The starting design is a 73-residue helical minibinder that lies mainly across the loops of its target, a thioredoxin-dependent peroxiredoxin.

Starting design: MSLAERRRFAAEAAKFLFGQGYSEEMREEIAARLEEIAEDESLFERFRSLFLAALEDADPDDREAVLAEIKKQ

Target: MSPTDQNTGAELNQPAPGFSLPDSSGNLVTLASYQGKHIVVVYFYPKAGSAGCTAEACKFRDEYESFSDLGAEVIGISSDAAHQLQKFAASNRLPFRLLSDAGGKVRKAWGVPKDLLFLPGRVTYVIDRAGIVRHIFRSATNMTKHMTEAARVVKQLSENEYA

Predicted structure:
């Protein structure tokens, strides 16, 4: 290992960086609490309530039973305040948790890249039950693929994890 | 592309970005950055290349509307 080689974020086939963030009710949620129990789909989005972010959340909502049946949980992360996330989740009947990353600290720690030179990136990660990143999908504009690619990987992990 | 052409492209890109969920809160930052980008031809070409790639990745209905407006400029 090179002396200059350091973990600078979420990398494929490496342990995910942790987080401890409040959900929309103010309760702290940690990534570690899912380890050993669930596959975790973590998606970073720019802003709750915008048209594109609403579309993305609703695609995950519409397929949530499929994720849940395969032992996966879905978590959305943005820099919005908890009360904004609560309103967003209620308005769209979201069955999964939204976490408040005040100041974007977790986004930065995970190394979520900027889109189009300067915009907060839109990225979805799939974390296996051991806490290892198995999928990274980045697209500023394809809301459907964020969900469908995550679903494909979750299905593969659920089928192969006990083979 | 002339400065005027670059500014028109940037204006259409801004309209698309607001529709894709980059919020009103970000509007001032987006406007300021697109102005900087339009005024620097080298930076503009990098932005244009990235933006056109993002359009190719977008839902087909979304990208067709933007491409039609850009081609009219």
């Amino acid at each position: 290992m090179s002396p200059t080689d350091q973990n600078t974020g979420a990398e494929l086939n490496q342990p995910a960086p942790g987080f401890s963030l409040p959900d929309s009710s103010g309760n702290l949620v940690t990534l570690a609490s899912y380890q050993g129990k669930h596959i975790v789909v973590v998606y970073f989005y720019p802003k709750a309530g915008s048209a594109g972010c609403t579309a993305e959340a609703c695609k995950f909502r519409d397929e949530y039973e499929s994720f849940s049946d395969l032992g996966a949980e879905v978590i959305g992360i943005s820099s919005d305040a908890a009360h904004q996330l609560q309103k967003f989740a209620a308005s769209n009947r979201l069955p999964f948790r939204l976490l408040s990353d005040a100041g974007g600290k977790v986004r930065k720690a995970w190394g979520v890249p900027k889109d189009l030179l300067f915009l907060p990136g839109r990225v979805t990660y799939v974390i296996d039950r051991a806490g290892i990143v198995r999928h990274i999908f980045r697209s500023a504009t394809n809301m459907t693929k964020h969900m469908t690619e995550a679903a494909r990987v979750v299905k593969q992990l659920s089928e192969n994890e006990y083979a | 592309m002339s400065l005027a052409e670059r500014r028109r492209f940037a204006a259409e890109a801004a309209k698309f970005l607001f529709g894709q969920g980059y919020s009103e809160e970000m509007r001032e930052e987006i406007a300021a950055r697109l102005e900087e980008i339009a005024e620097d031809e080298s930076l503009f070409e990098r932005f244009r290349s990235l933006f056109l790639a993002a359009l190719e990745d977008a839902d087909p209905d979304d990208r067709e509307a933007v491409l039609a407006e850009i081609k009219k400029q």

Binder residues Leu17, Ile30, Leu34, Ile37, Phe47 and Leu50 gather around a greasy target loop, Leu116-Leu117-Phe118-Leu119. Binder Ala54, Asp57 and Ala58 meet a more polar target loop, Ser139 to Asn142, while the backbone of binder Gly21 hydrogen-bonds to target Ser50. All structures and binding effects here are computed rather than measured. Each mutant is made from, and compared with, the best design so far, called the working design.

Leu34Val, Ala54Val and Asp57Tyr together send predicted binding sharply downward. Beforehand, Leu34 rests on target Phe118, the Ala54 backbone hydrogen-bonds to target Thr141, and Asp57 bonds to target Ser139 and Asn142. The mutant cannot be placed reliably, so crowding of the polar loop is only a guess. The starting design stays.

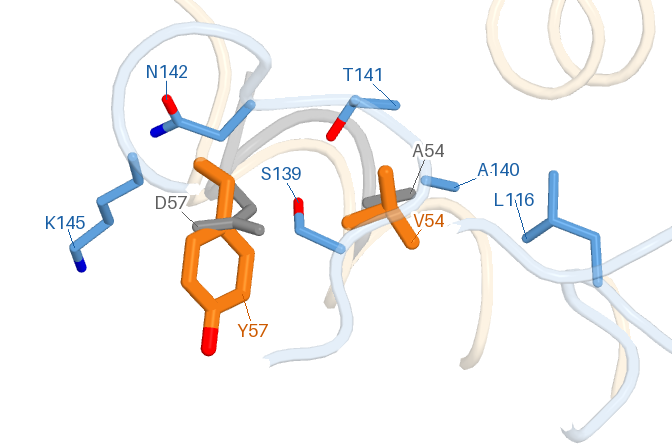
Asp57Tyr and Ala54Val overlaid on the earlier pose near target Ser139, Thr141 and Asn142, with old side chains gray, new ones orange and target residues blue. Each close-up shows one of several predicted models, with close polar atoms joined by dashes; the text goes by what most predictions agree on, which may be fewer bonds.

The Gly21Asn and Arg33His mutant is predicted to associate less readily than the working design, and is set aside. Gly21 normally bonds to target Ser50, and Arg33 lies against target Phe118. The new pose is too uncertain to read, though the binder's turn may need glycine's flexibility.

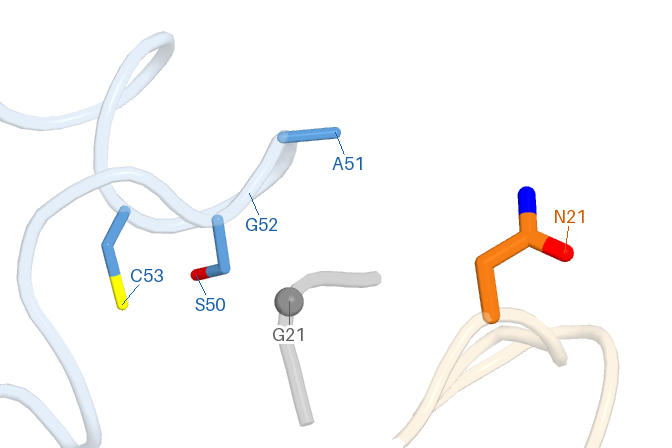
Gly21Asn overlaid on the earlier pose beside target Ser50, Ala51 and Gly52.

With Gly19Ser and Ala58Met, predicted affinity increases, and both changes are kept. Met58 touches target Thr141 as alanine did, perhaps covering it more fully. Ser19 gives up glycine's faint contact with target Ala51 and Gly52, and binder Phe16 and Tyr22 lose packing, so the contacts do not readily explain the gain.

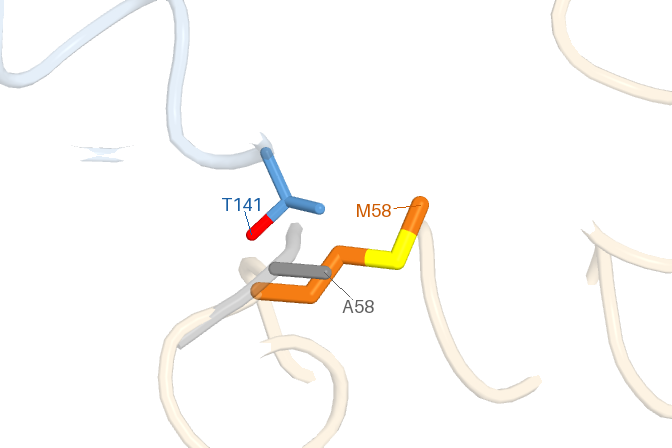
Ala58Met beside target Thr141.

Ile30Val with Arg33Met likely makes a looser binder, according to the prediction, and neither is kept. Met33 still lies on target Phe118. Ile30 spans target Phe118 and Leu119, whereas valine, one carbon smaller, reaches only Phe118. Thinner coverage of the greasy loop may contribute.

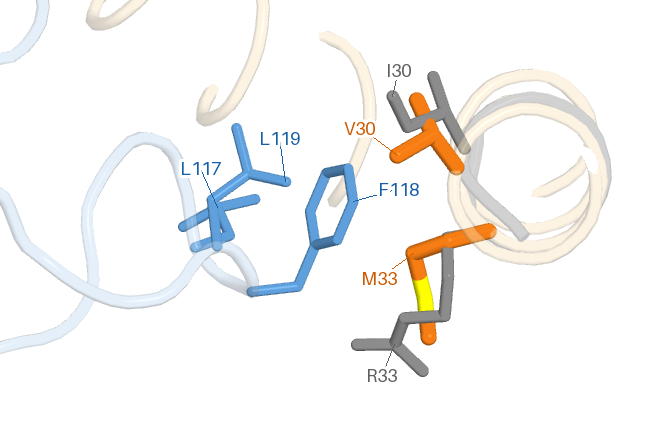
Ile30Val and Arg33Met with target Leu117, Phe118 and Leu119.

Ala14Lys and Ile70Ala are expected to strengthen the complex, and both join the working design. Neither position had a steady contact, and afterwards Ala70 merely grazes target Ala51. Elsewhere, however, binder Asp62 gains a salt bridge to target Lys59 and settles against target Met143, hydrogen-bonding to its backbone. Possibly the smaller residue at 70 lets helix 4 seat better.

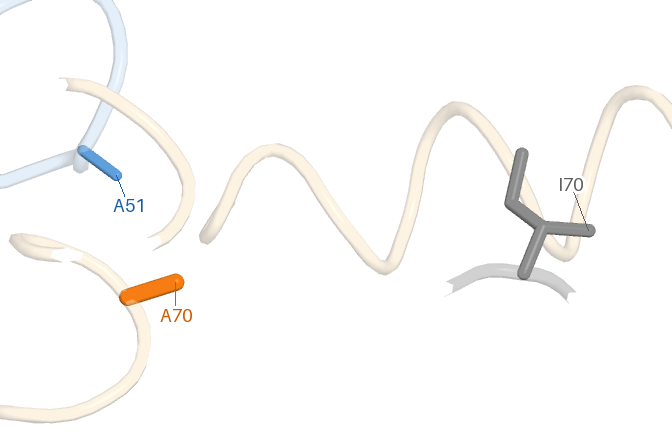
Ile70Ala near target Ala51, with the old binder overlaid on the new pose.

When the binder takes Asp59Ser and Asp62Ser, modelled binding is impaired, so both aspartates stay. Position 59 is peripheral either way. Ser62 hydrogen-bonds to the backbone of target Thr141 and Met143, but lacks aspartate's salt bridge to target Lys59 and its hold on target Thr144. A short, neutral hydroxyl is probably a poor substitute for that carboxylate.

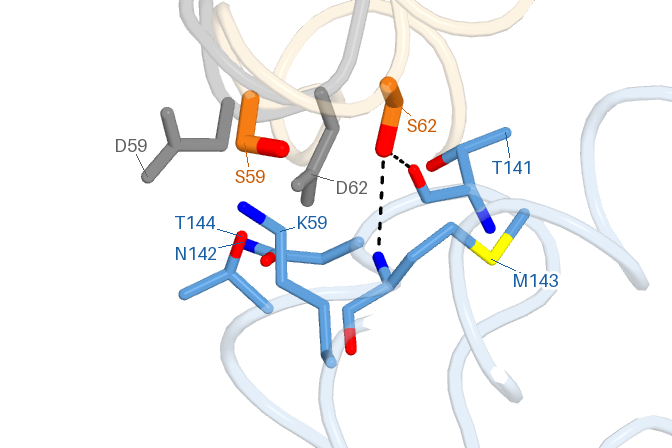
Asp62Ser and Asp59Ser with target Lys59 and Thr141 to Thr144.

For Tyr22Phe, Glu29Asn and Ala54Gly, the predicted direction of binding is steeply downward, and the mutant is dropped. Locally little seems amiss: Phe22 firms up a light contact with target Leu119, position 29 stays out of the interface, and Gly54 retains the backbone bond to target Thr141. Yet binder Asp62 lets go of target Lys59 and Met143, suggesting that the cost is paid away from the changed sites.

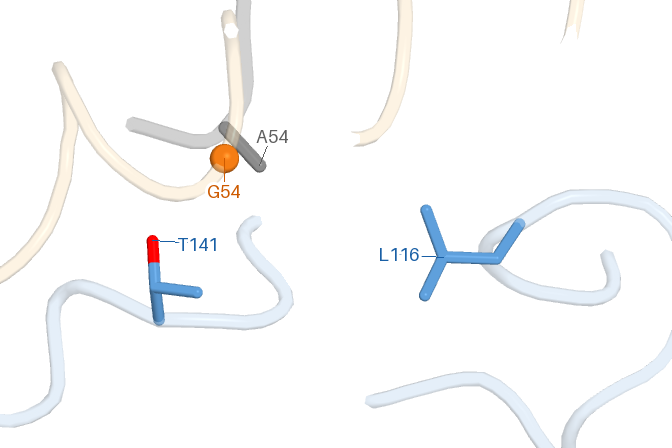
Ala54Gly with target Leu116 and Thr141.

The mutant carrying Gln20Phe, Leu50Glu and Val66Ile is predicted to associate more readily, and becomes the working design. Where Gln20 only brushed the target, Phe20 lies on target Gly52 and pairs backbone to backbone with target Ala51. Glu50 gives up leucine's contact with target Leu117 but stays against target Leu116 and hydrogen-bonds to its backbone; even a greasy loop offers polar partners. Ile66 keeps valine's contacts with target Ala51 and Gly52 and adds target Met143. Any of these could contribute.

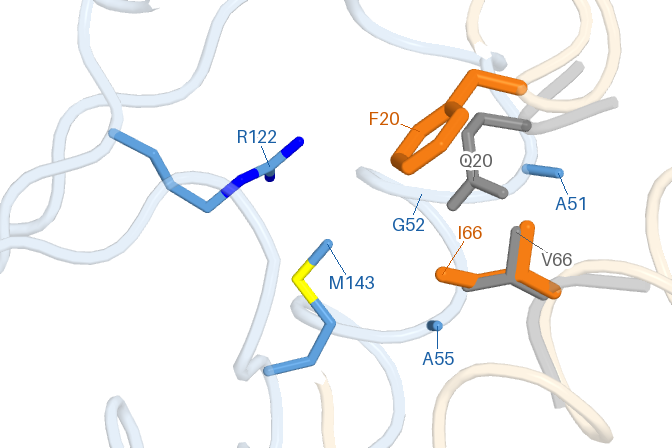
Val66Ile and Gln20Phe with target Ala51, Gly52 and Met143.

With Phe20Tyr, Ala54Glu and Asp62Gln, computed affinity decreases greatly, and none is retained. Tyr20 moves to target Ala140 and Met143, and Glu54 adds hydrogen bonds at target Ala140 and Thr141. But neutral Gln62 loses aspartate's salt bridge and hydrogen bonds, and binder Ile66 comes unpacked. The new bonds apparently cannot make up for loosening helix 4.

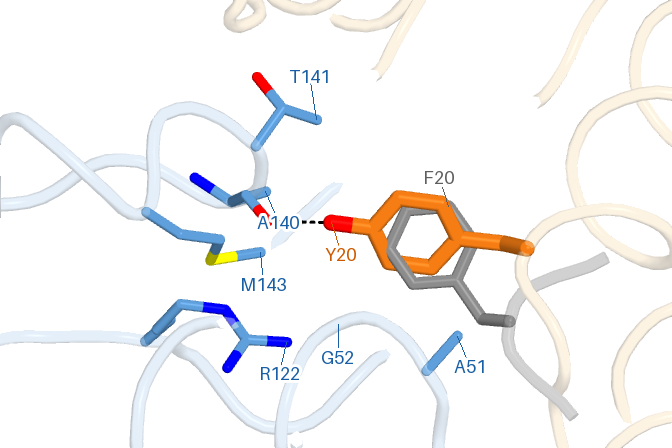
Phe20Tyr with target Ala51, Gly52, Ala140 and Met143.

Gly21Ala with Gln73Met gives what is predicted to be a looser binder, so the working design stands. Ala21 loses glycine's light touch on target Ser50 and Ala51, and neighbouring Phe20 loses its backbone bond. Met73 rests on target Ser50 but lacks the amide that bonded to the backbone of target Gly49. Either loss could matter.

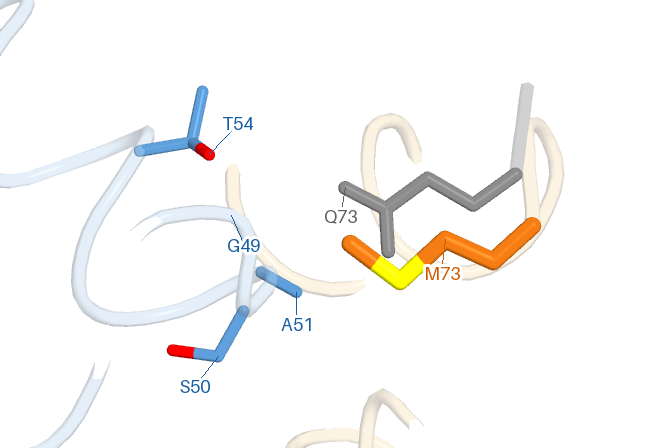
Gln73Met with target Gly49, Ser50, Ala51 and Thr54.

Leu17Tyr and Leu34Phe are expected to weaken the complex considerably, and are discarded. Tyr17 presses on target Leu116, Phe118 and Leu119, a loop that Leu17 now only skims, while Phe34 stays on target Phe118. Binder Phe20, however, leaves target Ala51 and Gly52. The larger rings may disturb how the helices fit together.

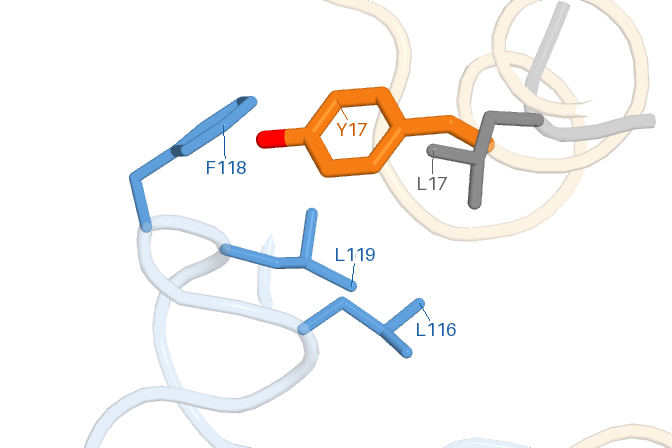
Leu17Tyr with target Leu116, Phe118 and Leu119.

From Ile30Tyr and Gln73Tyr follows a predicted impairment of binding, and neither goes forward. Tyr30 covers target Phe118 and Leu119 as isoleucine does, but Tyr73 loses the bond to target Gly49 and finds no steady replacement. Binder Met26 also leaves target Lys47. The added bulk seems to buy little.

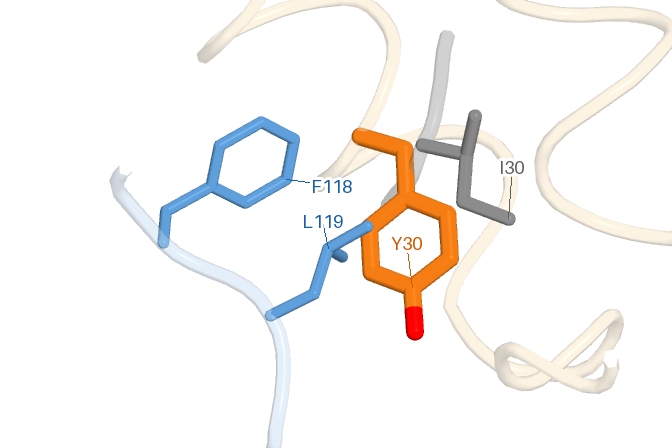
Ile30Tyr with target Phe118 and Leu119.

Ile37Glu, Glu50Asp and Ile66Leu move predicted binding far downward, leaving the working design as it is. Glu37 abandons isoleucine's contacts with target Leu117 and Phe118. Asp50 touches target Leu116 without bonding to its backbone, plausibly because it is too short. Leu66 keeps target Gly52 but loses target Ala51 and Met143. These costs cannot be separated.

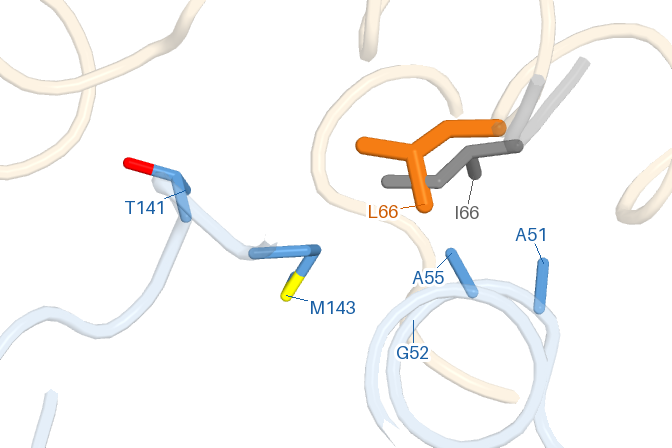
Ile66Leu with target Ala51, Gly52 and Met143.

The Leu34Tyr and Ile66Glu mutant is modelled as associating much less readily, and is not kept. Tyr34 still meets target Phe118, but Glu66 loses isoleucine's contacts and the binder shifts on the target. A charged group probably suits the largely nonpolar patch at target Ala51, Gly52 and Met143 poorly.

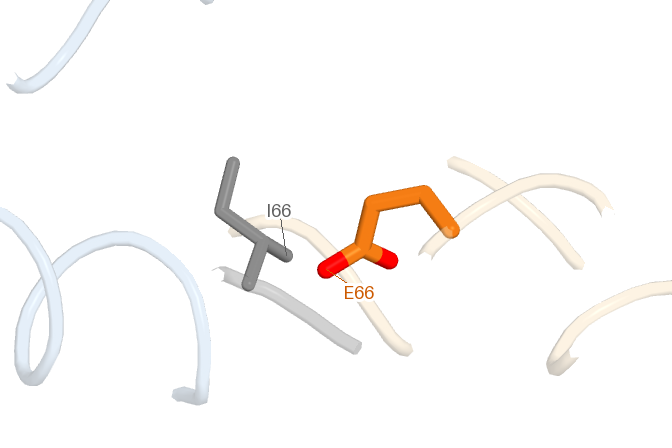
Ile66Glu, with the old binder overlaid on the new pose.

With Arg46Leu and Ile66Leu, predicted affinity falls steeply, and both are dropped. Leu46 lies on target Leu117 as arginine does. Leu66 makes no lasting contact, while binder Asp62 and Glu69 lose their packing on target Met143 and Thr54, respectively. This points again to a poorly seated helix 4.

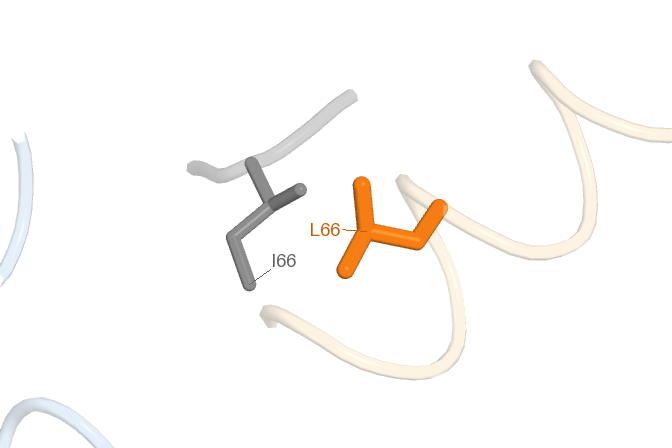
Ile66Leu, with the old binder overlaid on the new pose.

Leu43Gln with Ile66Leu is predicted to make a far looser binder, and the working design is unchanged. Position 43 only grazes target Leu117 before and after. Leu66 holds target Ala51 and Gly52 but misses target Met143, as in the earlier leucine mutants. Isoleucine's branching may therefore matter, although Ile66Leu has not been tested alone.

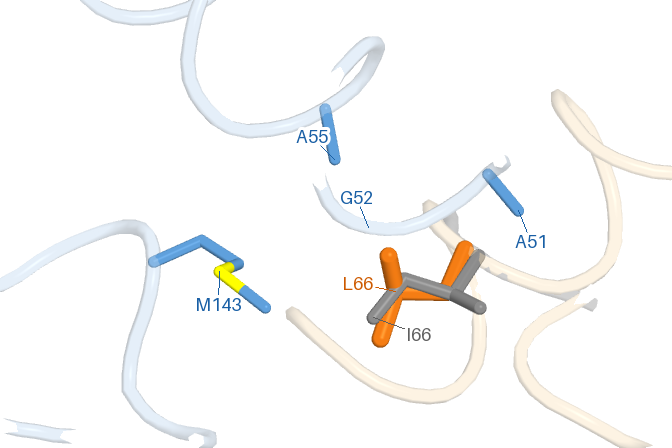
Ile66Leu with target Ala51, Gly52, Ala55 and Met143.

Arg33Lys and Ile37Asn are expected to strengthen the complex, and both are kept. Lys33 preserves arginine's contact with target Phe118, while Asn37 releases target Leu117 and Phe118. Binder Phe20 trades target Ala51 and Gly52 for target Leu116 and Thr141, and binder Gly21 regains its bond to target Ser50. This resettling may help, but similar shifts appear in losing mutants, so the contacts leave the gain partly unexplained.

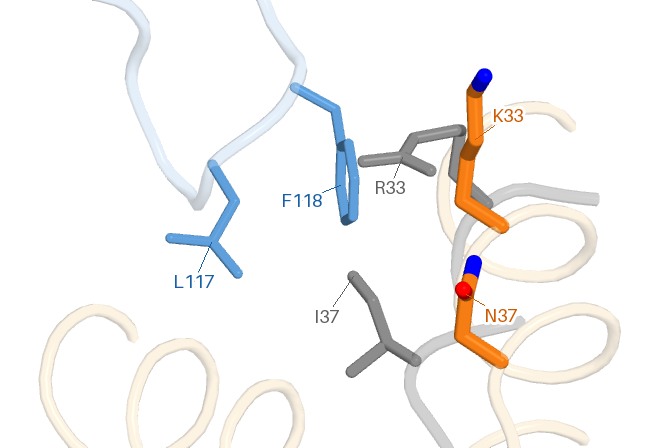
Arg33Lys and Ile37Asn with target Leu117 and Phe118.

That mutant is the best design overall, with predicted binding far better than the start. It carries Ala14Lys, Gly19Ser, Gln20Phe, Arg33Lys, Ile37Asn, Leu50Glu, Ala58Met, Val66Ile and Ile70Ala, and its interface is predicted with confidence.

Final design: MSLAERRRFAAEAKKFLFSFGYSEEMREEIAAKLEENAEDESLFERFRSEFLAALEDMDPDDREAILAEAKKQ

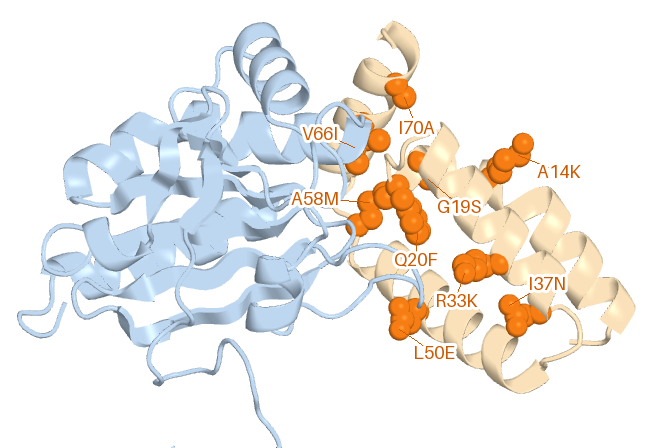
The whole final complex, with the target pale blue, the binder pale orange and side chains that differ from the start as orange spheres.

The predictions favor a binder that holds several parts of this target at once, though every change came with others, so individual preferences are inferences. Around the target's Leu116 to Leu119 loop, they favor nonpolar surface from binder Phe20, Tyr22, Met26, Ile30, Leu43 and Phe47 and the long stems of Lys33 and Arg46, with Glu50 reaching the loop's backbone. Along target Ser139 to Thr144, they favor a small Ala54, packing from Met58, and hydrogen bonds from Asp57 and Asp62, the latter also pairing with target Lys59. At target Gly49 to Thr54, they favor close backbone approach by binder Gly21, packing from Ile66 and Glu69, and the amide of Gln73.

They disfavor mutants that remove the binder's charge at 62, put leucine or glutamate at 66, shorten Glu50, place tyrosine at 17 or 30, or replace Gly21, Leu34, Ala54 or Gln73. Above all, they favor keeping helix 4 seated through Asp62 and Ile66 over adding bulk against the greasy loop.